# Side-chain recognition between a minibinder and asparagine synthase

The target, *Microbacterium* asparagine synthase or a domain of it: MPFFSRLRPRKRTRNVGKYVAPKEVRVAPIEQVVEEGVLIALSSVRMAVKNALIVGALRDDQPYDVEKLTQSAREHVLSLAAENDQTASRLERARGFRKPDPDDDEAHRRRPQVHRMLAEALRERADDGEQMDAIIERARTDAWEDIGREVRNRIGPPGFIPDQPDVYERMRDSRMKRLVDIDLASLDRERRAEEKRKAKQKS

The starting 71-residue minibinder: MISLEEAKGKEFVSKEEAKEYIRSFFEDLLKENPNDEKLKEAIEKKVDEIVKDIVKDYYSYVSDFFLNLLK

Modelled complex:
Amino acid sequence: MPFFSRLRPRKRTRNVGKYVAPKEVRVAPIEQVVEEGVLIALSSVRMAVKNALIVGALRDDQPYDVEKLTQSAREHVLSLAAENDQTASRLERARGFRKPDPDDDEAHRRRPQVHRMLAEALRERADDGEQMDAIIERARTDAWEDIGREVRNRIGPPGFIPDQPDVYERMRDSRMKRLVDIDLASLDRERRAEEKRKAKQKS
Amino acid sequence: MISLEEAKGKEFVSKEEAKEYIRSFFEDLLKENPNDEKLKEAIEKKVDEIVKDIVKDYYSYVSDFFLNLLK
Repeated sequence: MPFFSRLRPRKRTRNVGKYVAPKEVRVAPIEQVVEEGVLIALSSVRMAVKNALIVGALRDDQPYDVEKLTQSAREHVLSLAAENDQTASRLERARGFRKPDPDDDEAHRRRPQVHRMLAEALRERADDGEQMDAIIERARTDAWEDIGREVRNRIGPPGFIPDQPDVYERMRDSRMKRLVDIDLASLDRERRAEEKRKAKQKS
Repeated sequence: MISLEEAKGKEFVSKEEAKEYIRSFFEDLLKENPNDEKLKEAIEKKVDEIVKDIVKDYYSYVSDFFLNLLK
């Protein structure tokens, strides 16, 4: 039952027509935003390599070809860099056709620069052979961990008997959400480790 | 049969080695029922089902950029 029209109980992002004053929202330093973007981008590449390894081995009996995987990962990172440059160009053109919104906050004004800096950082990472090698190695070890976890999840539920009908298919949406949540938790751990490493190196 | 820890140190070498890893999760059940051929058959069927289900879940999750590696 909808609330009566005056409140429109919608998600915060769709609260059109109602001013919501910024509270103690602070704009993160641009370098921090860019580093977060790099971490997210590289983690997504690592997860894609991991998933390709699992499917390639279990469906196609595909041999482990580290050189081919590394080149594909590099190309993916470069594609993400190009997407960021394209986004920056689009945002820059849009500003040239419109008057600045006096209510734009700093985060909005610096978006094209963030995308440009992210694209350059990603290109640097794609050329970092040591980092690309680490991504592939981490994807390989994560792939084995994922297989073991998915096996344990399927044979560990209460009441499991090997010759029962497989009920796992009925819970597929929940399993897919769990896979995403596990990868997000891994991303958070990588963020914290990177922050500690950079803080130690700067001192 | 290889353990999870041994698997973490190895390259992906074959589908059969991955299936052997999966089979190892049933070792205690087999030890408790050593001559039960129906159980052995049920386990093999379950191993094949688990492989198929893992592939199905992860294939829908694979990014388009890496799909060409699976050809």

The site is mostly helical. One target helix presents a nonpolar strip of A52, I54, V55 and L58, and another offers W144, I147, V151 and I155, with a basic cluster of R154, R172 and R175 nearby. The binder's first two helices gather along the W144 helix, its third lies against the strip and the arginines, and its fourth reaches target S72 and H76.

All structures and binding effects described here are computed, not measured. Each step mutates the baseline, meaning the best design so far.

## The W144 flank and the central helix

Step 1, E17D, is predicted to be beneficial and becomes the baseline. In binder helix 2, E17 has no persistent partner, whereas D17 grazes target W144. The mutation keeps the negative charge and removes one methylene group. A shorter side chain may sit more easily beside the indole ring, but so faint a contact does not explain the gain.

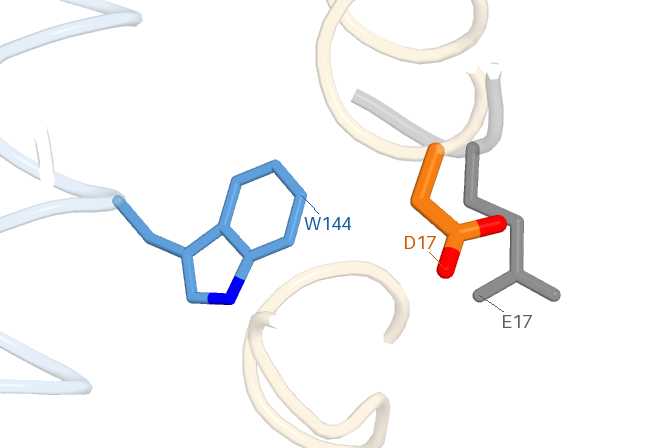
E17D beside target W144, with the old binder overlaid on the new pose; the old side chain is gray, the new one orange and the target blue. Only one of the repeated predictions is pictured each time, with dashes for its possible hydrogen bonds; the description keeps to bonds found in a majority of the models.

Step 2 combines D57H and Y58Q in helix 3, ranks far worse and is discarded. Binder D57 forms a salt bridge with target R154, despite lying near the like-charged E150; histidine only brushes E150. Binder Y58 rests against target N51, I54, D146 and E150 and hydrogen-bonds to D146 and R149, while glutamine meets just target I54 and V55. The pose shifts. Losing these polar links probably matters, though the blame cannot be divided.

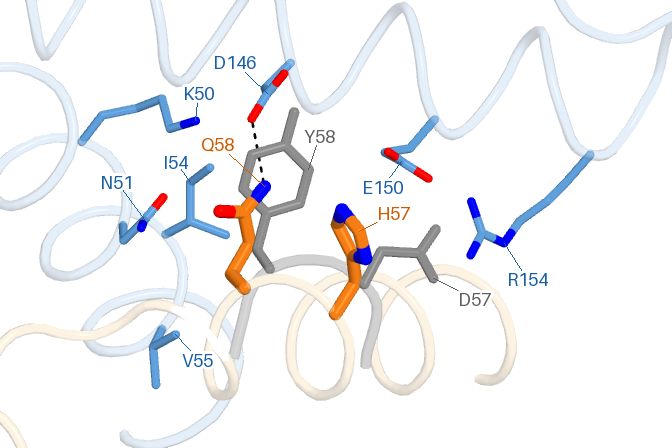
D57H and Y58Q among target N51, I54, V55, D146, E150 and R154.

In step 3, I54Q with V62I is predicted to be strongly deleterious, and the baseline stands. Binder I54 lies against target L58 and E150, and binder V62, in the loop after helix 3, against target N51 and V55. The variant cannot be placed reliably, so its contacts are unknown. Either a buried polar amide or a crowded loop could be responsible.

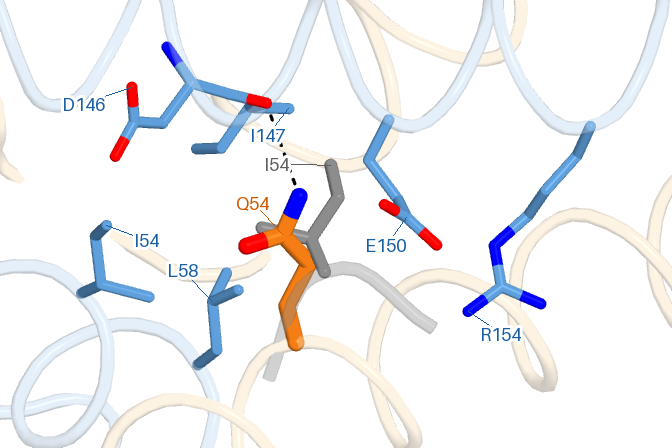
Binder I54Q with target I54, L58, I147, E150 and R154.

Step 4 makes I54Y alone, which ranks far worse and is dropped. The tyrosine retains target L58 and E150 and also reaches target I54 and I147. However, the binder moves, losing the backbone hydrogen bond between its K15 and target D61 and the contact between its D53 and target R154. The ring seems too large to fit without displacing the binder.

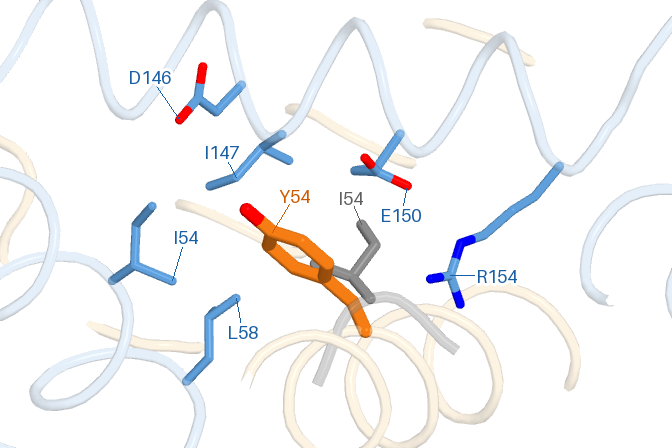
Binder I54Y near target I54, L58, I147 and E150, with the old binder overlaid on the new pose.

With Y58L, step 5 is less likely to bind, by the model, so tyrosine stays. Leucine preserves contact with target N51 and I54 but has no hydroxyl to offer, and the hydrogen bonds to target D146 and R149 disappear as the pose shifts. Together with step 2, this suggests that the position needs both a long aromatic surface and a polar tip.

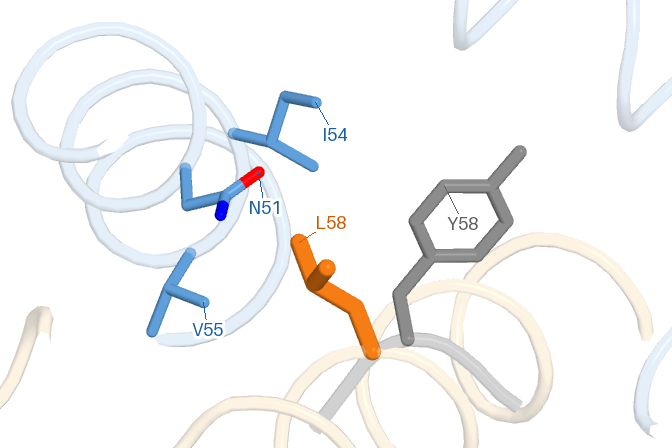
Y58L beside target N51, I54 and V55, with the old binder overlaid on the new pose.

Step 6, K45I with Y61L, ranks better, and both helix 3 mutations enter the baseline. Binder K45 has no lasting contact, but I45 meets target L187, a natural nonpolar pairing. Binder L61 touches target N51, as the tyrosine does. Elsewhere, binder D17 settles against target W144 and binder F26 against target M176. Improved packing is a plausible cause, but neither mutation can claim it alone.

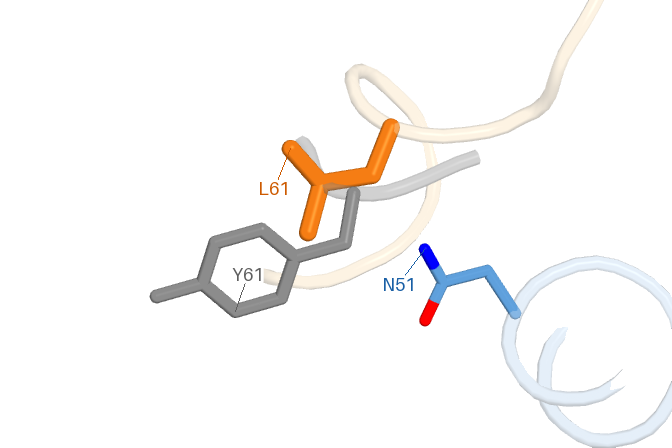
Y61L next to target N51.

The pair in step 7, A42Y and V55Q, is predicted to be neutral and is not kept. Binder A42 touches target L184, a contact the tyrosine gives up. At binder position 55, glutamine lies against target L58 and R59 just as valine does, and binder K15 gains a main-chain hydrogen bond to target A57. Small gains and losses may cancel.

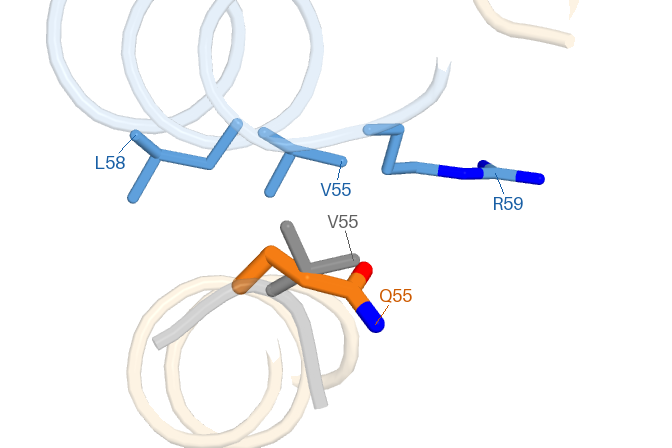
Binder V55Q against target V55, L58 and R59.

## Around the rim of the interface

Step 8 introduces A7V and K8D into helix 1 and ranks about the same, leaving the baseline unchanged. Binder A7 contacts target W144, with a backbone hydrogen bond, while binder K8 makes a backbone hydrogen bond to target R140 and a salt bridge to E145. Neither replacement holds a steady contact. These interactions may be worth little, as is common where water competes for polar groups.

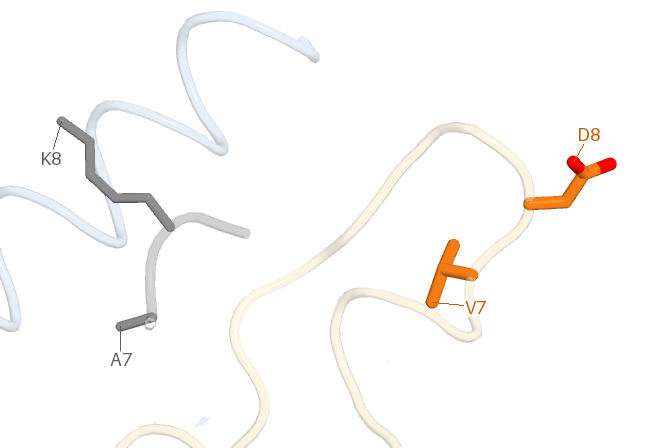
A7V and K8D, with the old binder overlaid on the new pose and no target residue close enough to draw.

In step 9, I45L and K46L are predicted to be neutral and are set aside. Leucine at binder position 45 meets target L187 as isoleucine does. Binder K46 only skims target L179, and L46 finds no regular partner. The added nonpolar surface on helix 3 apparently has little to bury itself against.

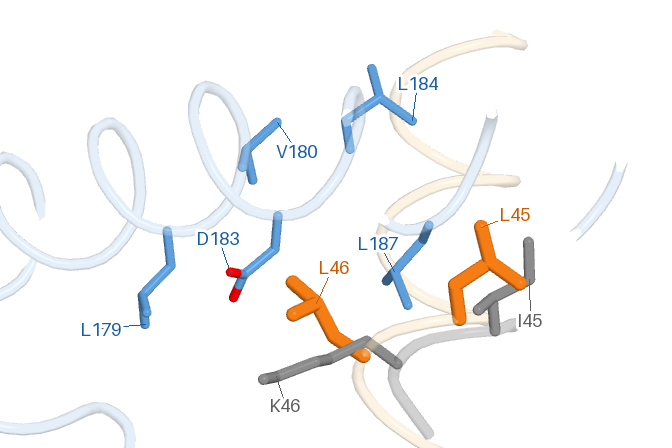
I45L and K46L opposite target L179, D183, L184 and L187.

Step 10, L70V in helix 4, leaves the design about as likely to bind, by the model, and leucine is retained. Both side chains rest on target V55. Valine adds contact with target A52 and a backbone hydrogen bond to R59, without evident reward. Either aliphatic residue seems adequate for this end of the nonpolar strip.

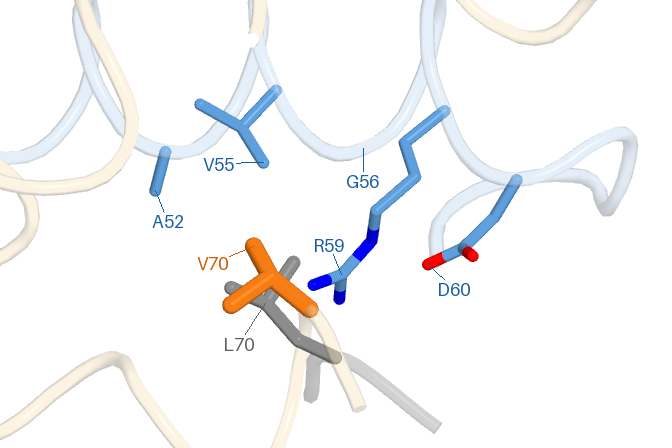
L70V near target A52, V55 and R59.

Step 11 pairs V13W with A18I, ranks level with the baseline and is not carried forward. Binder V13, in the first loop, touches target A57 and W144; tryptophan keeps only W144. In helix 2, isoleucine turns the glancing contacts of A18 with target L58, W144 and I147 into firmer packing, while binder D17 loses W144. The extra bulk appears to redistribute contact without improving it.

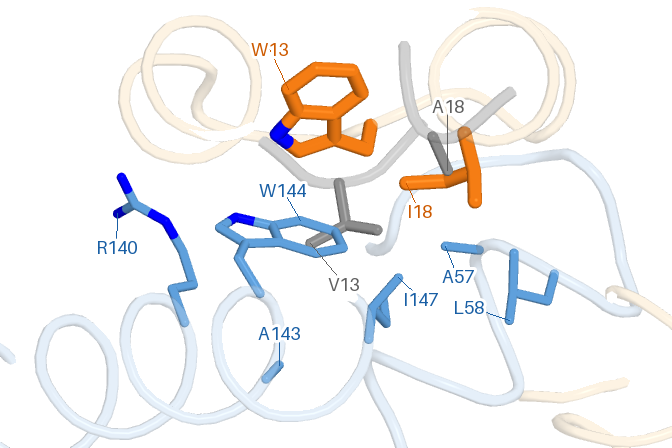
V13W and A18I around target A57, L58, W144 and I147.

## Along the target helix from R140 to I155

Step 12, F25D with I54Y, is predicted to be strongly deleterious and is rejected. Binder F25, in helix 2, covers target V151, R152 and I155, and binder I54 meets target L58 and E150. No dependable pose emerges for the variant. Aspartate would be a poor match for a largely nonpolar patch, but I54Y is already very costly alone in step 4, so the effect of F25D is unresolved.

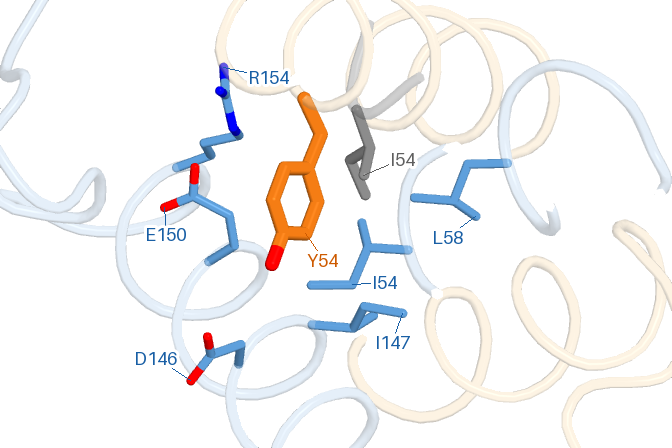
Binder I54Y amid target I54, L58, I147, E150 and R154.

Step 13 makes F12G and I45K, and the design is more likely to bind, by the model; it becomes the baseline. In the first loop, binder F12 leans on target Y64, whereas G12 makes a backbone hydrogen bond to target W144. Binder L4 also gains target G148, and binder Y21 gains V151. Position 45 returns to its starting lysine and releases target L187, so that contact appears dispensable. Glycine may let the loop approach more closely, and lysine may suit an exposed position, but their contributions are not separated.

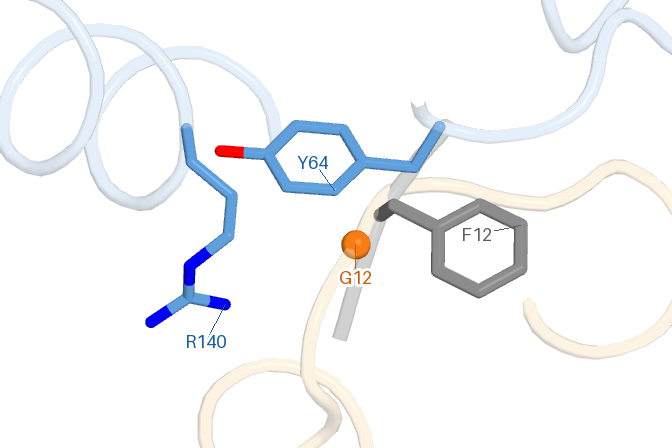
F12G near target Y64 and R140.

Step 14, K15W with Y21W in helix 2, ranks worse and is not adopted. Binder W15 keeps the lysine's contacts with target L58 and D61, though it has no charge to complement the aspartate. Binder Y21 spans target G148 and V151, while W21 holds only G148. Either the lost charge or a poorer fit of the larger ring could account for the decline.

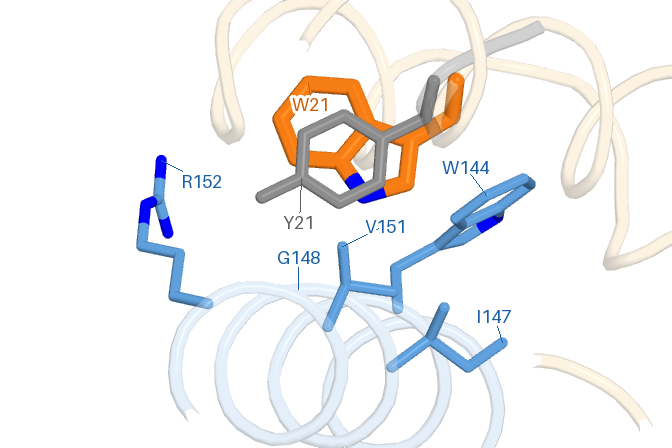
Y21W facing target W144, I147, G148, V151 and R152.

In step 15, G12W is predicted to be deleterious, so glycine remains. Tryptophan spreads over target L53, A57, Y64, R140 and W144, but the backbone hydrogen bond from binder position 12 to W144 is lost. Binder A7 also parts from W144, and binder L4 from target G148. The large side chain probably holds the loop and helix 1 away from the surface, a reading consistent with step 13.

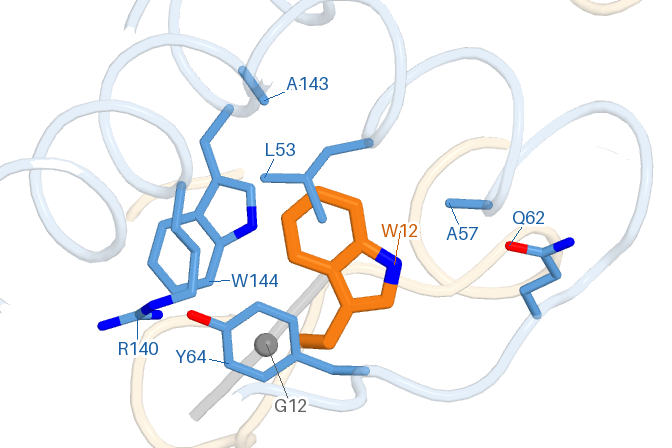
G12W among target L53, A57, Y64, R140 and W144.

## The interface as a whole

The best design is that of step 13, which carries F12G, E17D and Y61L and ranks far better than the start, with a confidently predicted interface.

Its sequence: MISLEEAKGKEGVSKEDAKEYIRSFFEDLLKENPNDEKLKEAIEKKVDEIVKDIVKDYYSLVSDFFLNLLK

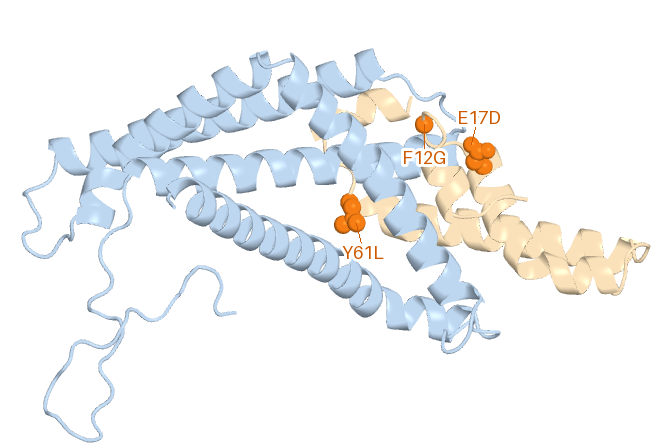
The final complex, with the target pale blue, the binder pale orange and the side chains that differ from the start as orange spheres.

The predictions favor a binder anchored by helix 3. The clearest preferences are for isoleucine at binder position 54 and for tyrosine at 58, which combines packing with hydrogen bonds to target D146 and R149. Binder D57 pairs with target R154, R172 and R175 in the final model, and binder F25 covers target V151 and I155. An acid and a nonpolar ring therefore look appropriate there, although neither is tested alone.

Near target W144, the predictions favor small binder residues, with glycine at 12 and aspartate at 17. Leucine at binder position 61 fits against target N51, M176 and L179, and either leucine or valine serves at 70. They disfavor tyrosine at 54, loss of the tyrosine at 58, tryptophan at 12, and tryptophans together at 15 and 21. On this surface, a larger side chain that touches more of the target can still rank worse when its neighbors lose their hold.